Biochemist: The target is a nuclear transport factor 2 family protein from Myxococcia.

Target sequence: MAGEDRMDLLDFQDLFRATDEGNGERLSKYLHADLELNLPGVEGVDEPSDRQDYLAFLTESNRFREQRHERTEHLPTHIKIEGSFVAVRGFLKITLPAQPDQYHPYTDLLKLHQGQIIEYNIGYDI

Starting nanobody, numbered sequentially: QVQLVESGGGLVQAGGSLRLACIASGRTFFISSMAWFRQAPGKEREFVAAIEFREGALYYGESVKGRFTISRDNAKNTVYLQMNRLKPEDTAVYFCAATLTFDNDINDESIYQFWGQGTQVTVSS

Backbone model:
Amino acid sequence: MAGEDRMDLLDFQDLFRATDEGNGERLSKYLHADLELNLPGVEGVDEPSDRQDYLAFLTESNRFREQRHERTEHLPTHIKIEGSFVAVRGFLKITLPAQPDQYHPYTDLLKLHQGQIIEYNIGYDI
Amino acid sequence: QVQLVESGGGLVQAGGSLRLACIASGRTFFISSMAWFRQAPGKEREFVAAIEFREGALYYGESVKGRFTISRDNAKNTVYLQMNRLKPEDTAVYFCAATLTFDNDINDESIYQFWGQGTQVTVSS
Repeated sequence: MAGEDRMDLLDFQDLFRATDEGNGERLSKYLHADLELNLPGVEGVDEPSDRQDYLAFLTESNRFREQRHERTEHLPTHIKIEGSFVAVRGFLKITLPAQPDQYHPYTDLLKLHQGQIIEYNIGYDI
Repeated sequence: QVQLVESGGGLVQAGGSLRLACIASGRTFFISSMAWFRQAPGKEREFVAAIEFREGALYYGESVKGRFTISRDNAKNTVYLQMNRLKPEDTAVYFCAATLTFDNDINDESIYQFWGQGTQVTVSS
């Protein structure tokens, strides 16, 4: 439907929450079937990952994190939407029992197609 | 969904060298770090070395620093452990481990999700 070809700030908030909760069903609504996912700055990764692999990764990683009582929060500080392109900056907050919280900056560069992410470039800074 | 297979273990005289390899297969795209641990009979598992994939940072346990070198061949999804000047105290089963998680405690075995079956290294005096 024509009203479904865009993502707004509430959609990105839901995307990040779904990611942190390991909710693949909820996350998958935002991922185009032809998704190409990249990890800029990781050596030796020349080919993109796809939607199925990303969803499997999310499920496995969150199951593992739950076993060790680890929680993550993607805390966006800037979201800039220009047509089909989106840039997000923020911090990944990691919480573990009896440890100081960790904050890791991240930058996402996305391309949208018909209201879904078709290119997803996830970059974590040093 | 990641499988790790170690190779290169064996029997060697003190002062000798061995090179271990760990080949990762399966859904390897998201591996963020790989490490070597070892366990001698009757002892707890001990951190040996690790490599972070994003920055290529290398980490070593104190007992092996200066003698062991960890390296990676990205094209082959393989991590190596070059072990020089081996001592009888290095005798152990050596395990390869990998994680998909983003965590800063690289020497903590609890962050590693996937483990190989291990390869025996025996150093005779």

All structures and binding effects here are computed, not measured.

Does F29K cost us anything in binding to the target?

Structural biologist: Yes, predicted binding drops. The nanobody's Phe29, in CDR1, rests against target Leu37, Asn38, Leu39, Val45, Pro48 and Ser49. Lysine trades that packing for hydrogen bonds to the backbone of Glu47 and Pro48, apparently a poor exchange on this largely nonpolar patch. The starting design remains the current lead.

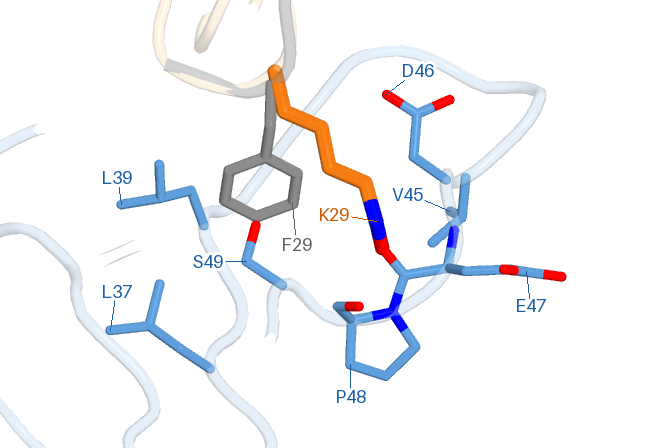
F29K beside target Leu37, Leu39, Glu47 and Pro48, with the old side chain gray, the new one orange and the target blue. Dashes in these pictures mark polar contacts in a single prediction; the text follows the consensus of the predictions, so the two can differ.

Biochemist: Do F29I and F30Y together give better affinity than the current lead?

Structural biologist: No, predicted affinity is far poorer, with no reliable binding geometry. The nanobody's Phe30 normally nestles among target Leu37, Leu39, Ser49, Asp53, Tyr54 and Phe57. This design adds a hydroxyl there and removes the neighbouring ring, so either substitution could be responsible.

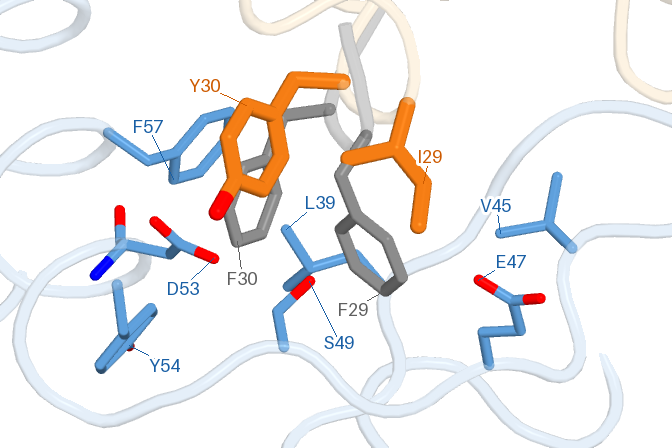
F29I and F30Y near target Leu39, Val45, Tyr54 and Phe57.

Biochemist: Explain what F30W with F53Y does to binding.

Structural biologist: Predicted binding is essentially unchanged, so neither is kept. The nanobody's Trp30 still contacts target Leu37, Leu39, Tyr54 and Phe57, and hydrogen-bonds to Asp53, suggesting room for a larger aromatic. In CDR2, Phe53 only grazes target Val42 and Glu43, while Tyr53 forms a backbone-to-backbone hydrogen bond with Glu43.

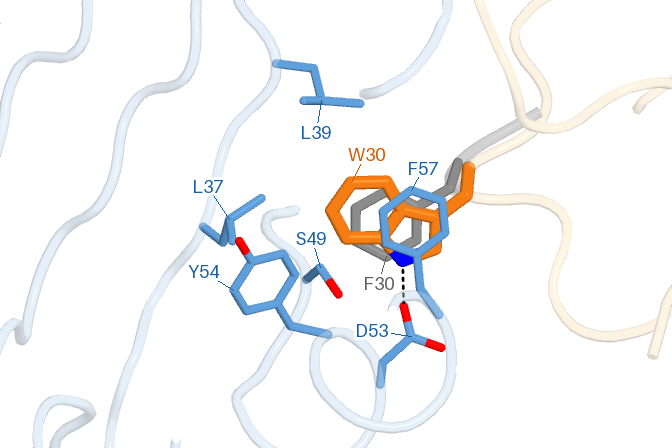
F30W among target Leu37, Leu39, Asp53, Tyr54 and Phe57.

Biochemist: Is complex formation favoured or disfavoured by R54Q with S110A?

Structural biologist: Strongly disfavoured in the prediction, which cannot place the nanobody reliably. Its Arg54, in CDR2, normally lies against target Val42 and Tyr124, and Ser110, in CDR3, hydrogen-bonds through its backbone to target Arg68. Alanine retains that backbone, making the loss of arginine's reach a tempting explanation, but the effects cannot be separated.

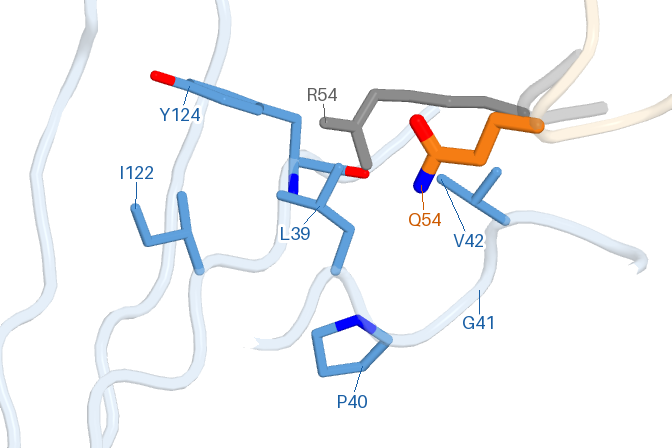
R54Q overlaid on the earlier pose, near target Pro40, Val42 and Tyr124.

Biochemist: Does F29V cost us any binding?

Structural biologist: Yes, the predicted loss is large, and no convincing complex emerges. Valine is hydrophobic, but probably too short to cover the target surface from Leu37 to Pro48 as the ring does.

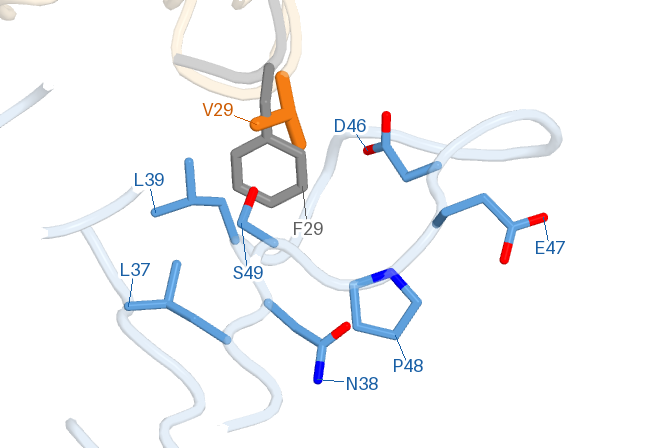
F29V near target Leu37, Leu39 and Pro48.

Biochemist: Does D103E improve on the current lead's affinity?

Structural biologist: No, predicted affinity is about equal, and Asp103 stays. Either acid at this CDR3 position forms a salt bridge with target Arg68 while sitting near the like charge of Glu70. The longer side chain preserves both the attraction and the likely repulsion.

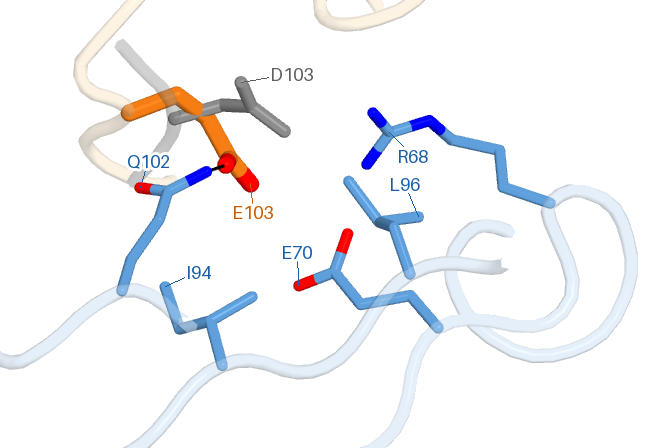
D103E beside target Arg68 and Glu70.

Biochemist: Explain what F30L does to binding.

Structural biologist: It severely impairs predicted binding, leaving the nanobody's placement uncertain. Since the tryptophan design holds up, I infer that the site beside target Tyr54 and Phe57 needs a broad aromatic face that leucine cannot supply.

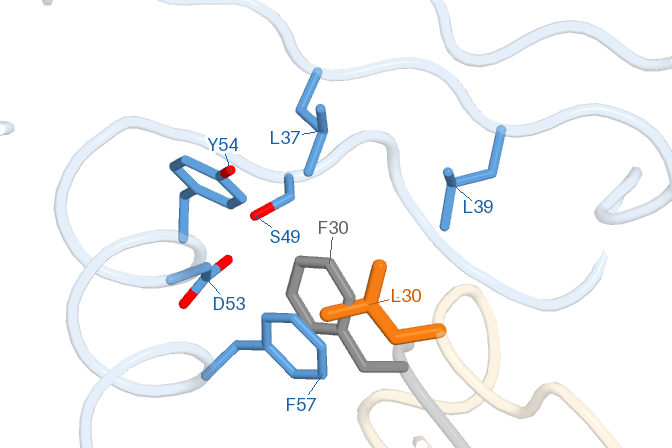
F30L near target Leu37, Tyr54 and Phe57.

Biochemist: Does F102S favour or disfavour complex formation?

Structural biologist: It is predicted to disfavour it strongly, with no dependable docking arrangement. The nanobody's Phe102, in CDR3, leans on target Tyr124. Small, polar serine presumably gives up that nonpolar contact.

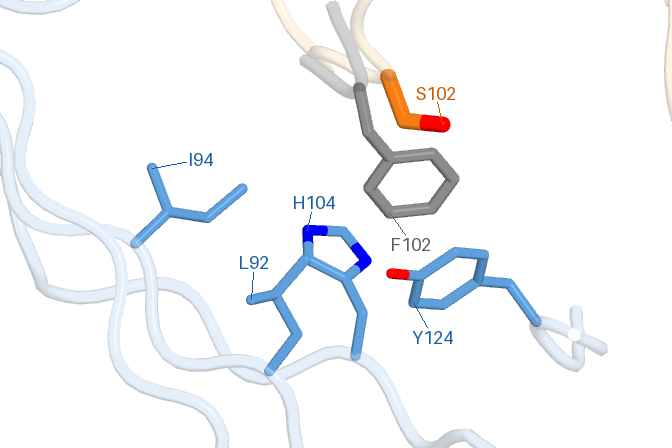
F102S overlaid on the earlier pose, near target His104 and Tyr124.

Biochemist: Do we lose any binding with S110Y?

Structural biologist: Yes, a great deal in the prediction, which finds no trustworthy complex. The nanobody's Ser110 contacts target Arg68 through its backbone. A bulky ring might crowd that approach or reshape CDR3, though the contacts don't establish why.

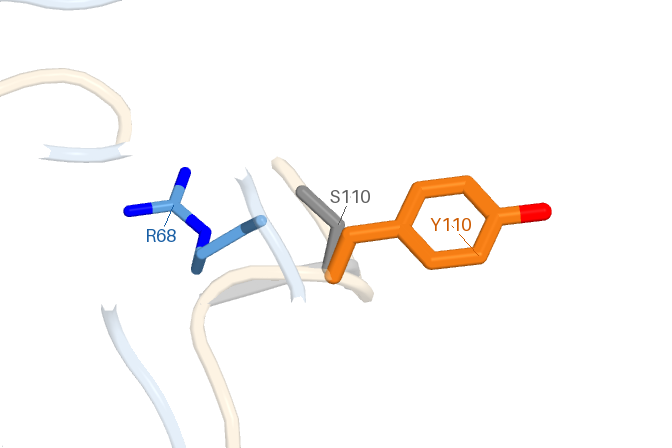
S110Y overlaid on the earlier pose, beside target Arg68.

Biochemist: Does F29L give better affinity than the current lead?

Structural biologist: No, predicted affinity is far poorer, again without a well-defined binding mode. Leucine reaches further than valine, yet does not replace phenylalanine against target Leu39, Val45 and Pro48. The ring's flat shape seems to matter.

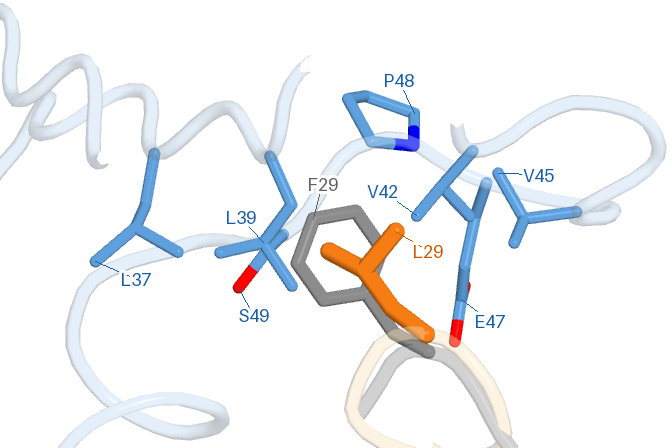
F29L near target Leu39, Val45 and Pro48.

Biochemist: What do E55S and F102L together do to binding?

Structural biologist: They enhance predicted binding, and this design becomes the current lead. The nanobody's Leu102 keeps the contact with target Tyr124 and adds His104, so nonpolar bulk may suffice here without a ring. Position 55, in CDR2, has no consistent target contact before or after, though neighbouring Arg54 gains a hydrogen bond to the backbone of target Pro40. Either substitution could supply the gain.

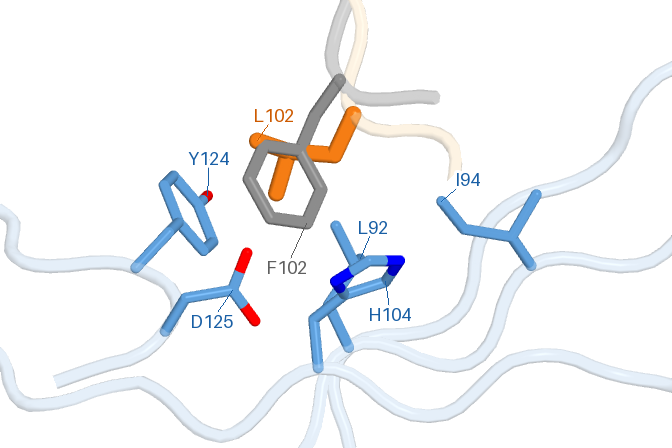
F102L beside target His104 and Tyr124.

Biochemist: Is complex formation favoured or disfavoured by Q113D?

Structural biologist: Heavily disfavoured in the model, with no credible bound arrangement, so it is dropped. The nanobody's Gln113, in CDR3, rests on target Phe64. Aspartate is shorter and charged, probably a poor partner for that ring, and may be repelled by nearby target Glu60.

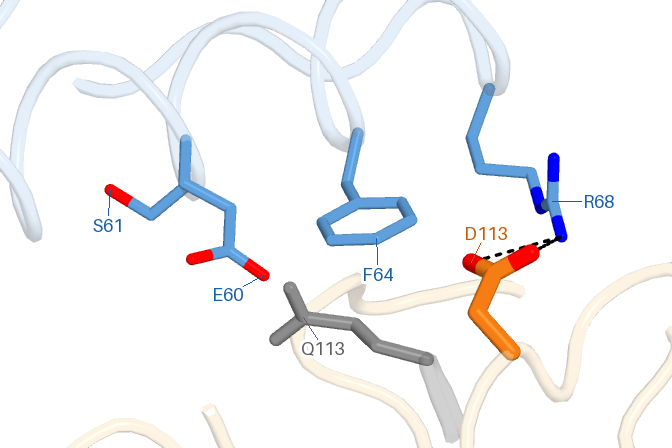
Q113D near target Glu60, Phe64 and Arg68.

Biochemist: Does F29V cost us binding now that E55S and F102L are in place?

Structural biologist: Yes, predicted binding falls, though less drastically than before. Of Phe29's target partners, valine retains only Leu39, supporting the idea that it is too small. The nanobody's Phe30 picks up contact with target Asp53, but evidently not enough to compensate. Phe29 stays.

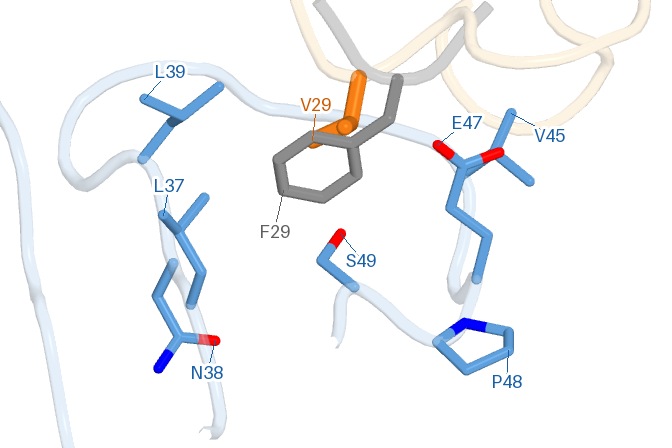
F29V beside target Leu39, with Val45 and Pro48 nearby.

Biochemist: Does L100Y give better affinity than the current lead?

Structural biologist: Yes, predicted affinity is better, and this becomes the current lead. In CDR3, Leu100 touches only target Phe57. Tyrosine keeps that contact, extends to Glu60 and Ser61, and hydrogen-bonds to Glu60. A ring with a polar tip plausibly suits this part-aromatic, part-acidic helix face.

Elsewhere, the nanobody's Arg27, already paired with target Asp53, gains a salt bridge to Glu60 and contact with Phe57, and its Gln1 backbone hydrogen-bonds to Glu60. Its Thr101 and Phe114 lose their packing against target Phe64 and Glu60, respectively.

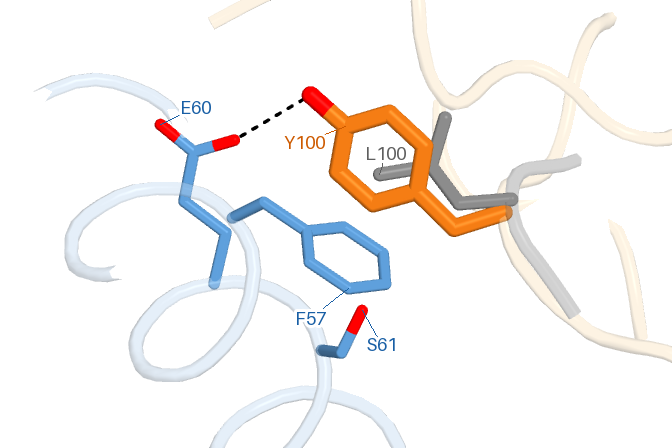
L100Y against target Phe57, Glu60 and Ser61.

Biochemist: Explain what T101S does to binding.

Structural biologist: It enhances predicted binding and is kept. In CDR3, Thr101 only brushes target Phe64, Arg68 and Glu70, whereas serine hydrogen-bonds to Glu70. Losing the methyl group may let the hydroxyl turn toward that acid. The nanobody's Leu102 swaps packing on target His104 for a backbone hydrogen bond to it, and its Asn104 stops packing against target Gln102.

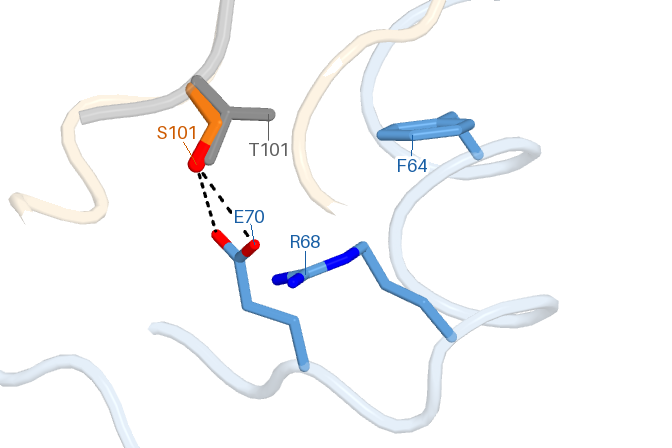
T101S near target Phe64, Arg68 and Glu70.

Biochemist: Which design is best overall?

Structural biologist: The one carrying E55S, L100Y, T101S and F102L. It is predicted to bind far better than the starting nanobody, with a confidently modelled interface.

Its sequence: QVQLVESGGGLVQAGGSLRLACIASGRTFFISSMAWFRQAPGKEREFVAAIEFRSGALYYGESVKGRFTISRDNAKNTVYLQMNRLKPEDTAVYFCAATYSLDNDINDESIYQFWGQGTQVTVSS

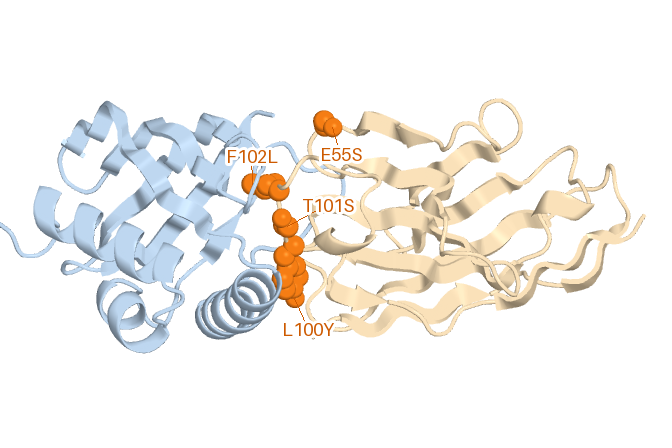
The whole final complex, with the target pale blue, the nanobody pale orange and side chains that differ from the start as orange spheres.

Biochemist: What does this target want from a binder?

Structural biologist: The predictions favour large aromatics in the nanobody's CDR1: phenylalanine at 29 against target Leu37, Leu39 and Pro48, and phenylalanine or perhaps tryptophan at 30 against Tyr54 and Phe57. In CDR3 they favour tyrosine at 100 reaching target Glu60, serine at 101 for Glu70, leucine or phenylalanine at 102 against Tyr124, and either acid at 103 for Arg68. The nanobody's Arg27 and Arg54 also contribute contacts, although neither is varied alone.

They argue against aliphatic side chains or lysine at nanobody position 29, leucine at 30, serine at 102, a bulky ring at 110 and aspartate at 113. Overall, they favour keeping the target's nonpolar patches well covered and adding hydrogen bonds to the acids alongside.